# A nanobody against the helix and strand surface of HypA

The nanobody covers a surface of HypA where a helix lies beside a stretch of β-strand, presenting both hydrophobic and charged side chains. This target, a nickel metallochaperone involved in hydrogenase maturation, comes from Pseudaquidulcibacter saccharophilus.

Target sequence: MSICESVLEHIEAICKRENATKVKKVILEIGCFAGVENDALHFCFDAISNGTTAEGATLEIMDQCGSATCFECSENFETNDRLSLCPKCGSGRIMVNGGDALRIKNLEVV

Starting nanobody: QVQLQESGGGLVQAGGSLRLSCAVSGSIISLYDMDWYRQAPGKQRELVASLTTDGSTNYADSVKGRFTITRDNAKNTVYLQMNSLKPEDTAVYYCHAQQATIQGRGPPPDYWGQGTQVTVSS

Backbone model:
């Protein structure tokens, strides 16, 4: 199941719980390490939402930075690069521990 | 920004009932796994009840059969109905929301209310 299909499936489940008949706006949070191309997601979502409660909905994407912890100094920092160095001590011994997520931040429905 | 506001706590005699409410603002509750936690003085915060977005519930053994978690999507509110209350249920009760994740492994964002005191007298 593609990520685009998973997003639509979640939206439809929410609409059932809300007894909503139409989605006006979808706001997604997408991490920089989620492996999602924003333009491809826009295109795919427009295509598969036809004939669903989400047809014609505005899709807004909020990008999120990744996060990492340094093994040498325990500094927590934001990064968009899995190979970055710790900004405090310069060590390459880091653990990327966030930024791979995709979440529905909000929906506007009627 | 997502905010949680608890209400409905108070003083009640053993065997009595209370219903706690958690009003959510800034987003719709059907996007969240909603939980109730409690913390008695000198004890660790413990999970009391949980309600996933798909409607599945789970309860601590100490409250099964006495407490019920529900939600009202139209009012954007989660409830904890507490029946047959015991002095051991005395605690601060906290509402907790955790954002559901479509993809990803890191801990999802979560949100806490300020808590409401429940005191059960004998």
């Amino acid at each position: 199941m593609s990520i685009c299909e998973s997003v639509l499936e979640h939206i439809e489940a929410i609409c059932k719980r809300e007894n909503a008949t139409k989605v006006k706006k979808v706001i997604l949070e997408i991490g920089c390490f989620a492996g999602v191309e924003n333009d491809a997601l826009h295109f795919c979502f427009d295509a598969i939402s036809n004939g669903t409660t989400a047809e014609g909905a505005t899709l807004e994407i909020m990008d999120q930075c990744g996060s990492a912890t340094c093994f040498e100094c325990s500094e927590n920092f934001e990064t968009n690069d899995r190979l970055s160095l710790c900004p405090k001590c310069g060590s390459g011994r880091i653990m990327v521990n966030g930024g791979d997520a995709l979440r529905i931040k909000n929906l506007e429905v009627v | 920004q997502v905010q949680l506001q608890e209400s409905g706590g108070g003083l009640v005699q053993a065997g009595g009932s209370l219903r706690l409410s958690c009003a959510v603002s800034g987003s719709i509750i059907s996007l969240y796994d909603m939980d109730w936690y409690r913390q008695a003085p000198g004890k660790q915060r413990e999970l009391v009840a949980s309600l996933t977005t798909d409607g599945s519930t789970n309860y601590a053994d100490s409250v099964k059969g006495r407490f019920t978690i529900t939600r009202d999507n139209a009012k954007n509110t989660v409830y904890l109905q507490m029946n047959s209350l015991k002095p051991e249920d005395t605690a601060v009760y906290y509402c907790h929301a955790q954002q559901a994740t479509i993809q990803g492994r890191g801990p999802p964002p979560d949100y806490w209310g300020q808590g409401t005191q429940v005191t059960v007298s004998s």

All structures and binding effects here are computed predictions, and none is an experimental measurement. Residues are numbered sequentially along each chain, without an antibody numbering scheme.

Initially, the binder's CDR1 spans the target's helix and strand, CDR2 meets target Arg17, and CDR3 follows the target strand around Leu102 to Ile104. Each design is compared with the working design, the best so far, which begins as the starting nanobody.

## Contacts from the three binding loops

What does Q103M, in CDR3, do to predicted binding?

Result: It is predicted to be neutral. Binder Gln103 packs against target Ile3 and hydrogen-bonds to the backbone of target Ala34. Methionine gives up that bond but adds nonpolar contact with target Ala34 and Leu102, plausibly an even trade. Its backbone still pairs with target Leu102. Glutamine stays.

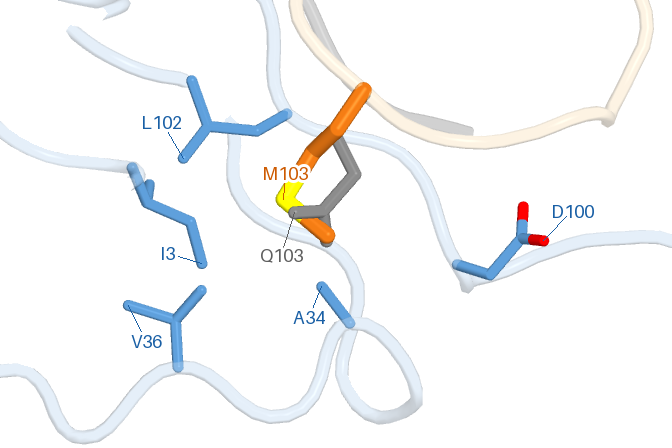
Q103M is shown near target Ile3, Ala34 and Leu102, with the old side chain gray, the new one orange and target residues blue. Here and below, any dashes link polar atoms that lie close in one sampled model; the text follows the consensus of the predictions, so the two can differ.

How does S27K, in CDR1, compare?

Result: Predicted affinity rises. Serine's hydrogen bond to the backbone of target Lys105 disappears, and the longer lysine rests against target Asn106. Binder Gly106 also gains a backbone bond to target Asp100. These gains may outweigh placing a positive charge near target Lys105. S27K enters the working design.

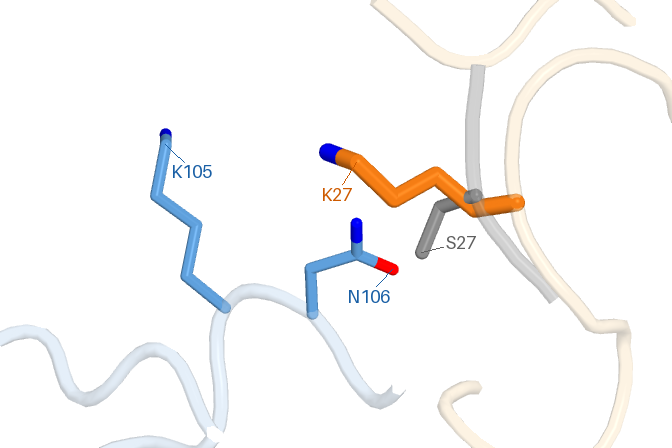
S27K is shown with target Lys105 and Asn106.

What follows from T53S, in CDR2?

Result: The design ranks about the same. Both residues bond to target Arg17 through their backbone, so threonine's methyl group appears dispensable. Binder Ser30 adds a backbone bond to target Glu18 without evident benefit. Threonine stays.

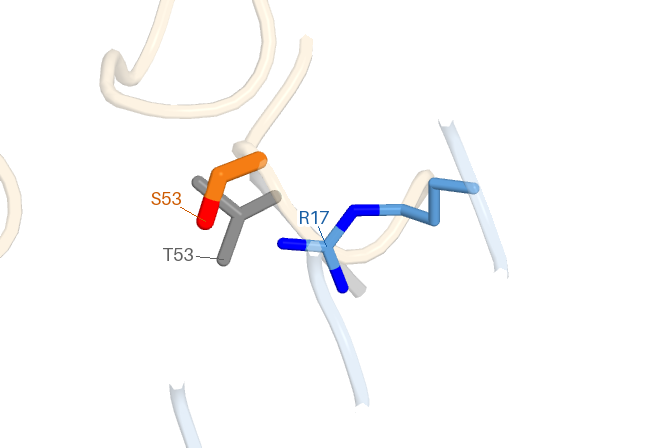
T53S is shown with target Arg17.

How does Q103M fare with binder Lys27 present?

Result: Predicted affinity is again essentially unchanged. Methionine contacts target Ile3 and Leu102 and preserves the backbone pairing, while the bond to target Ala34 goes. The substitution is not kept.

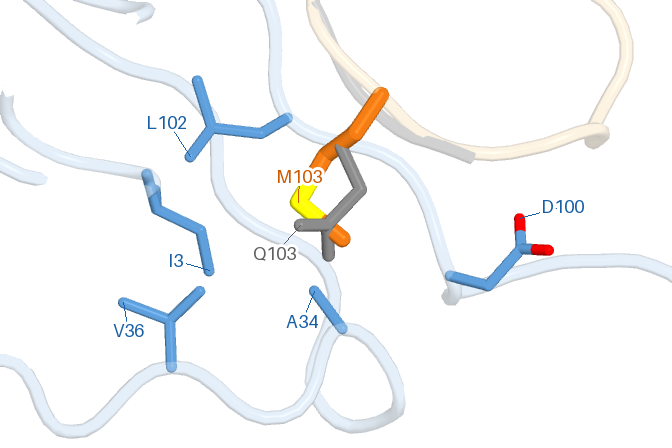
Q103M is shown among target Ile3, Ala34, Val36 and Leu102.

## CDR3 and its neighbors along the strand

What happens with L31N+T101D+G106S, spanning CDR1 and CDR3?

Result: The design is much less likely to bind, by the model. Binder Asp101 forms a salt bridge with target Arg103, Ser106 bonds to target Asn97 and Asp100, and Asn31 bonds to the backbone of target Ile104. However, leucine's hydrophobic contact with that isoleucine goes, as does packing against target Glu18 and Asn106. New polar bonds may not repay the lost packing and displaced water, though no single substitution can be blamed.

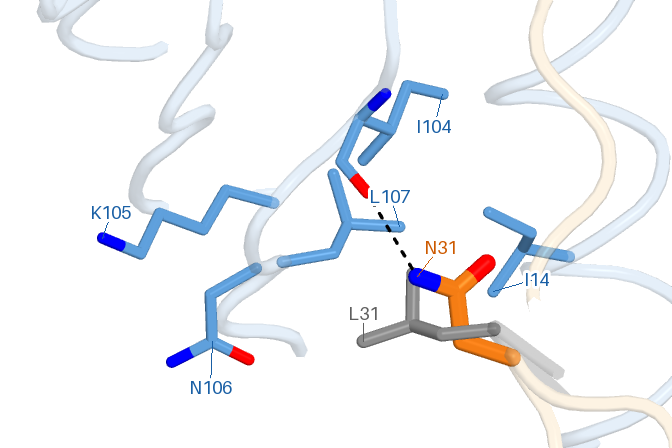
L31N is shown near target Ile14, Ile104 and Asn106.

What is the effect of T101G+I102P+G104R, all in CDR3?

Result: It ranks far worse, and the model cannot place the binder reliably. In the working design, binder Thr101 holds target Arg103, while binder Ile102 lies against target Val7, His10, Leu102 and Ile104 and pairs with the Leu102 backbone. Glycine has no side chain and proline has no backbone NH, so either could undermine this arrangement. Arginine's share is unknown.

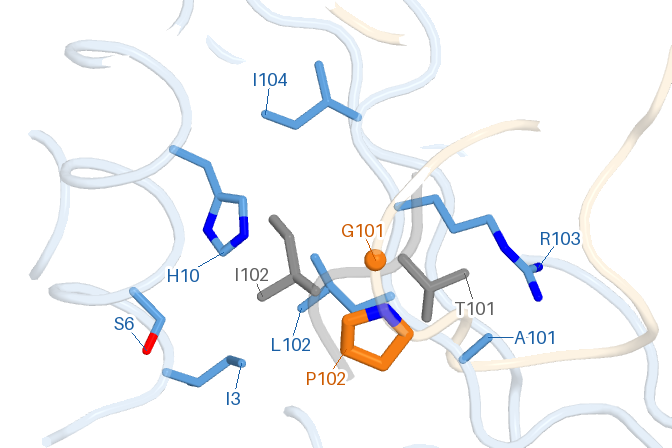
I102P and T101G are overlaid on the earlier design's pose, near target His10, Leu102, Arg103 and Ile104.

What does I102L do by itself?

Result: Predicted affinity falls. Leucine retains isoleucine's partners and also touches target Arg103, while binder Ser30 loses a backbone bond to target Arg17. The local contacts do not explain the decline. Isoleucine's β-branched shape may better suit an extended backbone and the space between helix and strand.

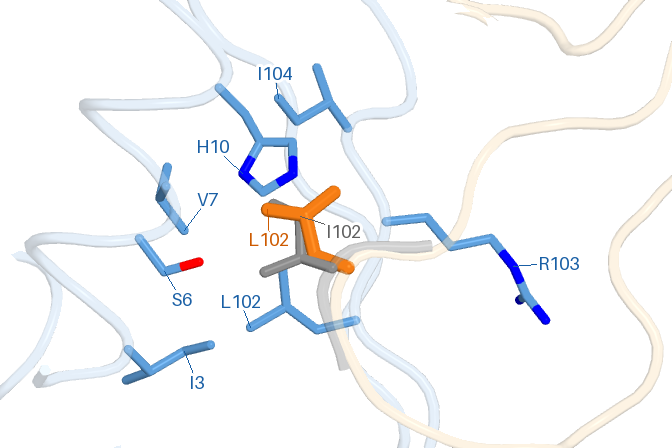
I102L is shown among target Val7, His10, Leu102 and Ile104.

How does L31I+A100Y+I102L compare?

Result: Predicted affinity is much lower. Binder Tyr100 reaches target His10 with packing and a hydrogen bond, but Ile31 only grazes target Ile104, where leucine sat firmly. Binder Gln103 loses contact with target Ile3, and Gly106 loses its bond to target Asp100. Since I102L alone costs less, the other substitutions probably add to the penalty, individually or together.

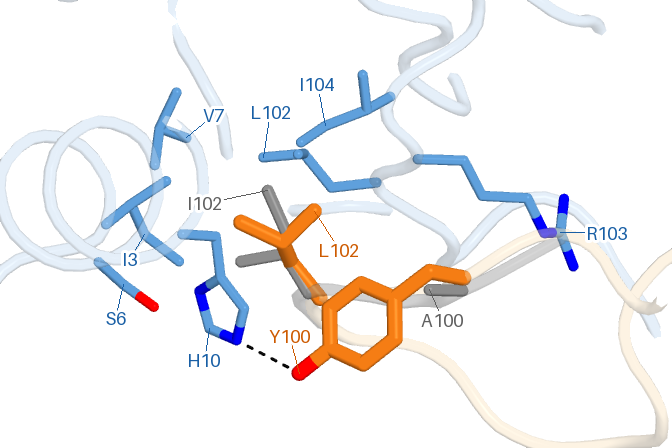
I102L and A100Y are shown near target Val7, His10 and Ile104.

What comes of T101D+G104R+P109Y, within CDR3?

Result: The combination is predicted to be deleterious. Binder Asp101 forms no salt bridge here, turning to target Ala101 and Leu102. Tyr109 lies against target Ala101 and Arg103, while Arg104 finds no lasting partner. Backbone bonds from binder Gln103 to target Leu102, and from binder Arg105 and Gly106 to target Asp100, disappear, suggesting that the loop sits less well.

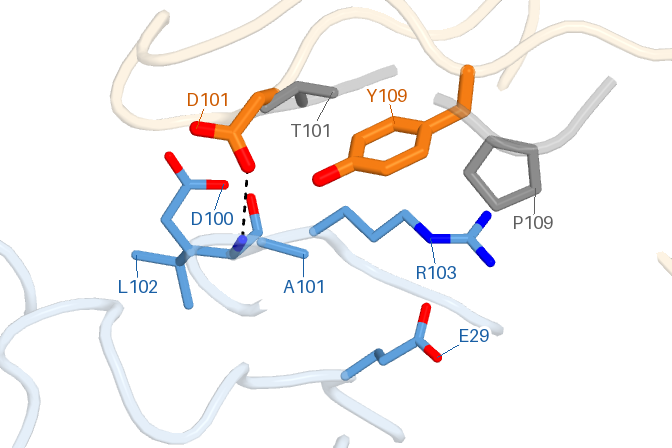
T101D and P109Y are shown near target Ala101, Leu102 and Arg103.

What does the single CDR3 substitution G104D do?

Result: Predicted affinity falls sharply, and no reliable binding arrangement emerges. Binder Gly104 only brushes target Asp100 and Ala101. Glycine may allow a close approach or a bend that other residues hinder, and aspartate could additionally repel target Asp100.

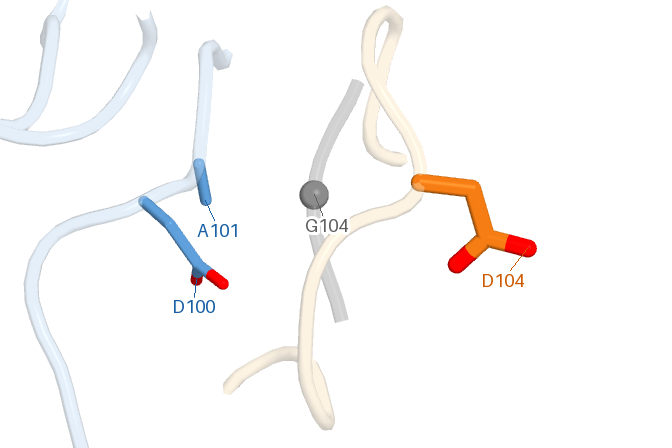
G104D is shown with target Asp100 and Ala101.

How does the model treat T101K?

Result: It ranks far worse. Threonine both packs against and hydrogen-bonds to target Arg103, whereas lysine contacts only target Ala101. Binder Gly106 also loses its backbone bonds to target Asp100 and Arg103. Charge repulsion may contribute, but the aspartate designs also rank worse, so threonine's compact, neutral fit is the likelier requirement.

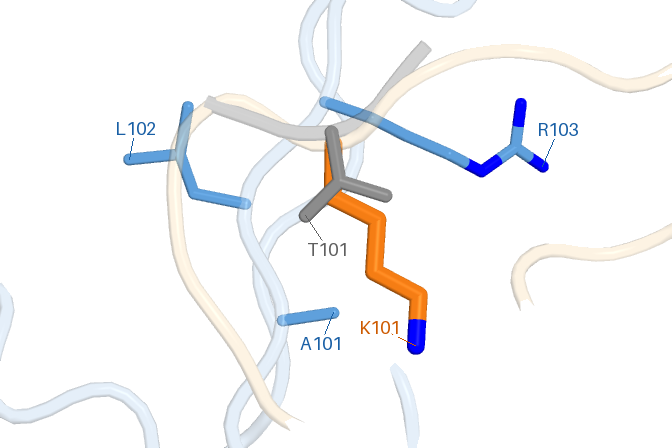
T101K is shown beside target Ala101, Leu102 and Arg103.

## CDR2 and the base of CDR3

What happens when T53S+Q98E+Q103M are combined?

Result: The design is more likely to bind, by the model. Binder Ser53 keeps the backbone bond to target Arg17, Met103 lies against target Ile3 and Leu102, and Ser30 gains a backbone bond to target Glu18. Binder position 98, in CDR3, has no persistent target contact before or after. T53S and Q103M are each neutral alone, so the gain may come from Q98E or from the combination; the contacts do not settle it. All three enter the working design.

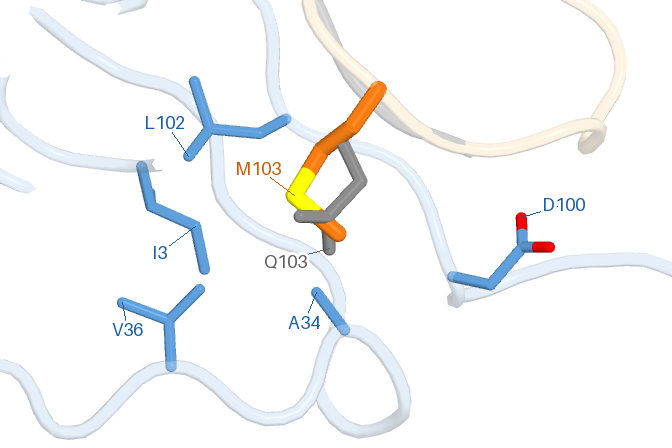
Q103M is shown near target Ile3, Ala34 and Leu102.

What is the effect of A100I, in CDR3?

Result: It is predicted to be beneficial. Like alanine, isoleucine only lightly touches target Arg103 and Ile104, but it also reaches toward target Ile14. Binder Ser53 gains a side-chain bond to target Arg17. With so little direct contact, the explanation is tentative: a branched hydrophobic residue may fill space or steady the loop. A100I is carried forward.

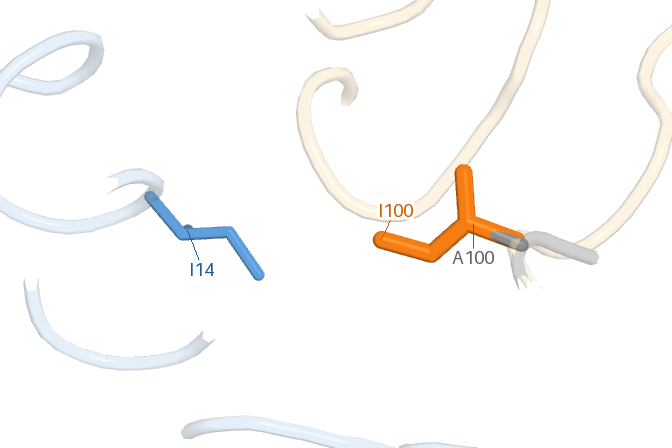
A100I is shown with target Ile14.

What about I100K at the same position?

Result: Predicted affinity is lower. Lysine no longer reaches target Ile14, and binder Ser30 loses its packing there too, although it regains a backbone bond to target Arg17. A flexible, charged side chain seems less suited to this partly hydrophobic patch. Isoleucine stays.

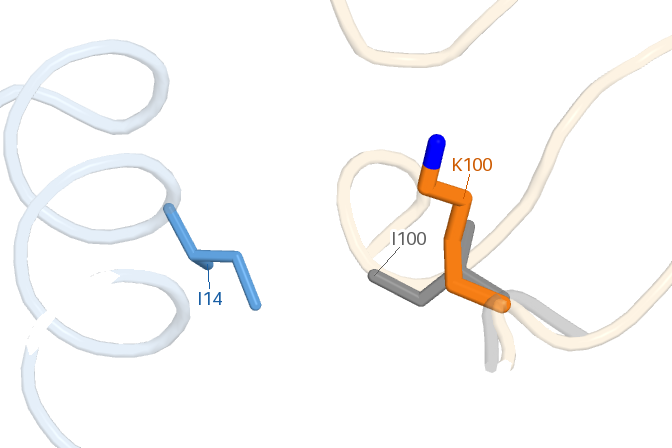
I100K is shown with target Ile14.

## Loops across the helix and strand

How does S53T+M103G+G104P, in CDR2 and CDR3, fare?

Result: It is far less likely to bind, by the model, which finds no dependable placement. Glycine removes the side chain that meets target Ile3 and Leu102, and proline restricts the backbone beside target Asp100. Given the earlier neutral exchange at binder position 53, the CDR3 substitutions are the stronger suspects, though neither is isolated.

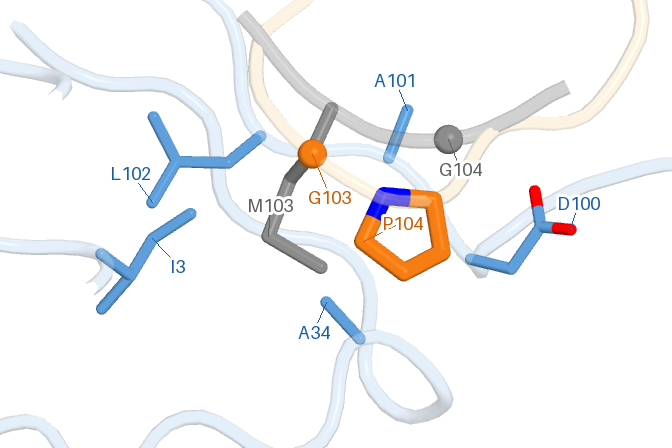
M103G and G104P are shown near target Ile3, Asp100 and Leu102.

What follows from S30F+I102M+R105H, in CDR1 and CDR3?

Result: Predicted affinity falls steeply. Binder Phe30 still contacts target Ile14 and Glu18 but loses serine's hydrogen bonds to Glu18. Met102 keeps most of isoleucine's partners, though not target Ser6, and His105 adds a side-chain bond to target Asp100. Binder Lys27 and Ile28 also lose contacts, so disruption of CDR1 may compound a poorer fit at binder position 102.

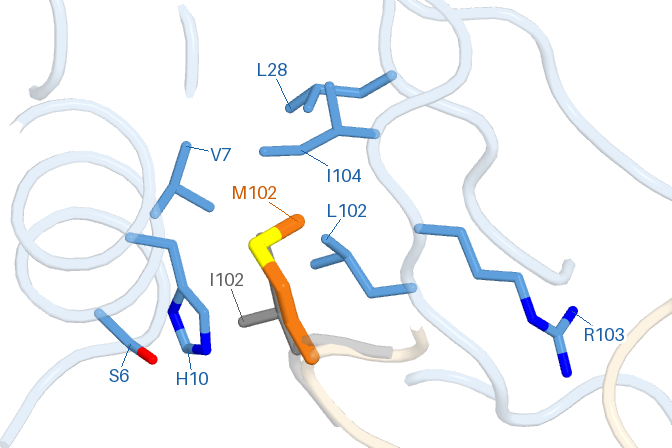
I102M is shown among target Ser6, Val7, His10, Leu102 and Ile104.

What does L31M do in CDR1?

Result: The design ranks worse. Methionine meets target Ile104 and Asn106 just as leucine does. Nearby, binder Lys27 loses a bond to the target Lys105 backbone, present in the working design, and binder Ser30 loses contact with target Ile14. Leucine's particular shape may position the loop, consistent with the asparagine and isoleucine designs.

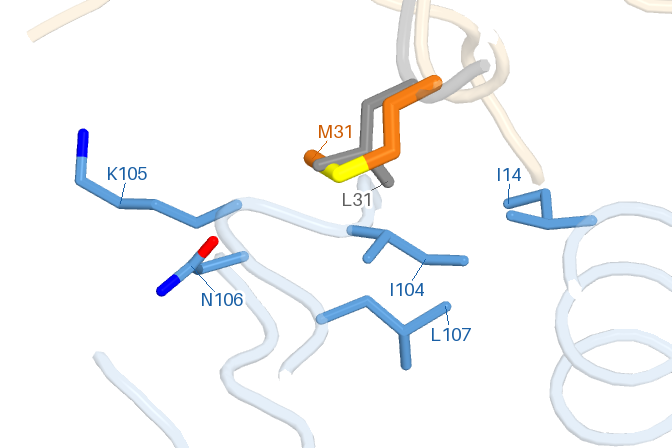
L31M is shown near target Ile14, Ile104 and Asn106.

How does S53T+D54N+I100P, in CDR2 and CDR3, compare?

Result: It is predicted to be strongly deleterious. Binder Thr53 lacks serine's side-chain bond to target Arg17, and Asn54 removes a negative charge at that arginine's fringe. Pro100 loses the light contacts with target Ile14 and Ile104, and CDR1 loosens at target Ile14, Lys105 and Leu107. Proline may distort CDR3, but the substitutions' effects cannot be separated.

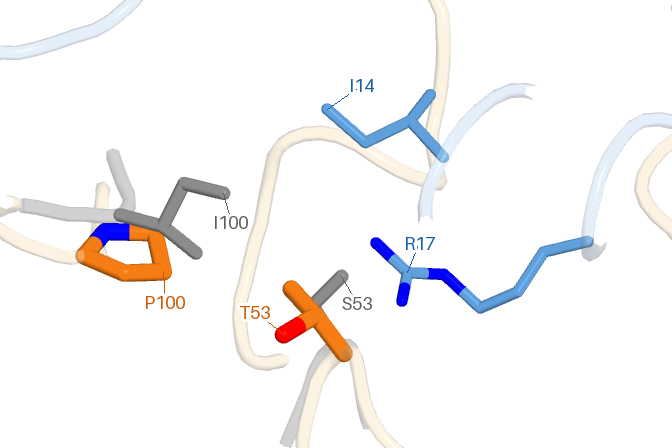
S53T and I100P are shown with target Ile14 and Arg17.

## The surface as a whole

The best design carries S27K+T53S+Q98E+A100I+Q103M. Its predicted affinity is much higher than the starting nanobody's, and its interface is modelled with confidence.

Final nanobody: QVQLQESGGGLVQAGGSLRLSCAVSGKIISLYDMDWYRQAPGKQRELVASLTSDGSTNYADSVKGRFTITRDNAKNTVYLQMNSLKPEDTAVYYCHAEQITIMGRGPPPDYWGQGTQVTVSS

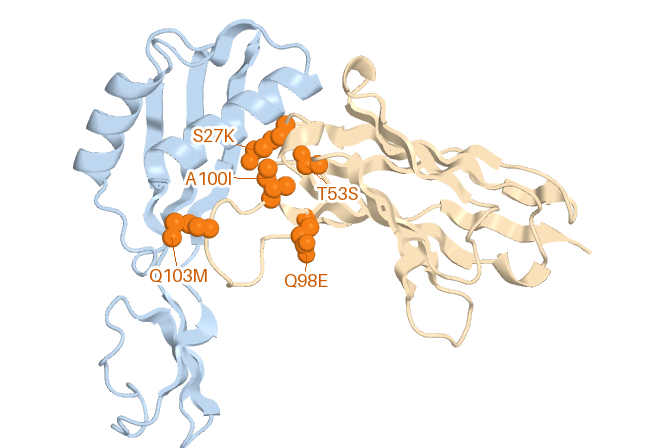
The final complex shows the target in pale blue, the binder in pale orange and side chains that differ from the start as orange spheres.

The predictions favor a CDR3 whose residues 102 and 103 pair their backbones with target Leu102. Binder Ile102 supplies a branched hydrophobic side chain between helix and strand, small polar Thr101 holds target Arg103, and Gly104 seems to leave room beside target Asp100. Binder position 103 accepts glutamine or methionine against target Ile3, while position 100 favors isoleucine over alanine or lysine.

In CDR1, the model prefers Lys27 against target Asn106, Leu31 against target Ile104, and a small hydrogen-bonding residue, Ser30, at target Glu18. Serine or threonine at binder position 53 serves target Arg17. Glu98 belongs to a favorable combination, but its own role is unresolved.

The predictions argue against lysine at binder positions 100 and 101, aspartate at 104, and even conservative replacements of Leu31 or Ile102. Proline within the paired stretch of CDR3 or beside it also looks risky, although it appears only in combinations. Added polar bonds do not rescue designs that lose the existing packing and backbone contacts.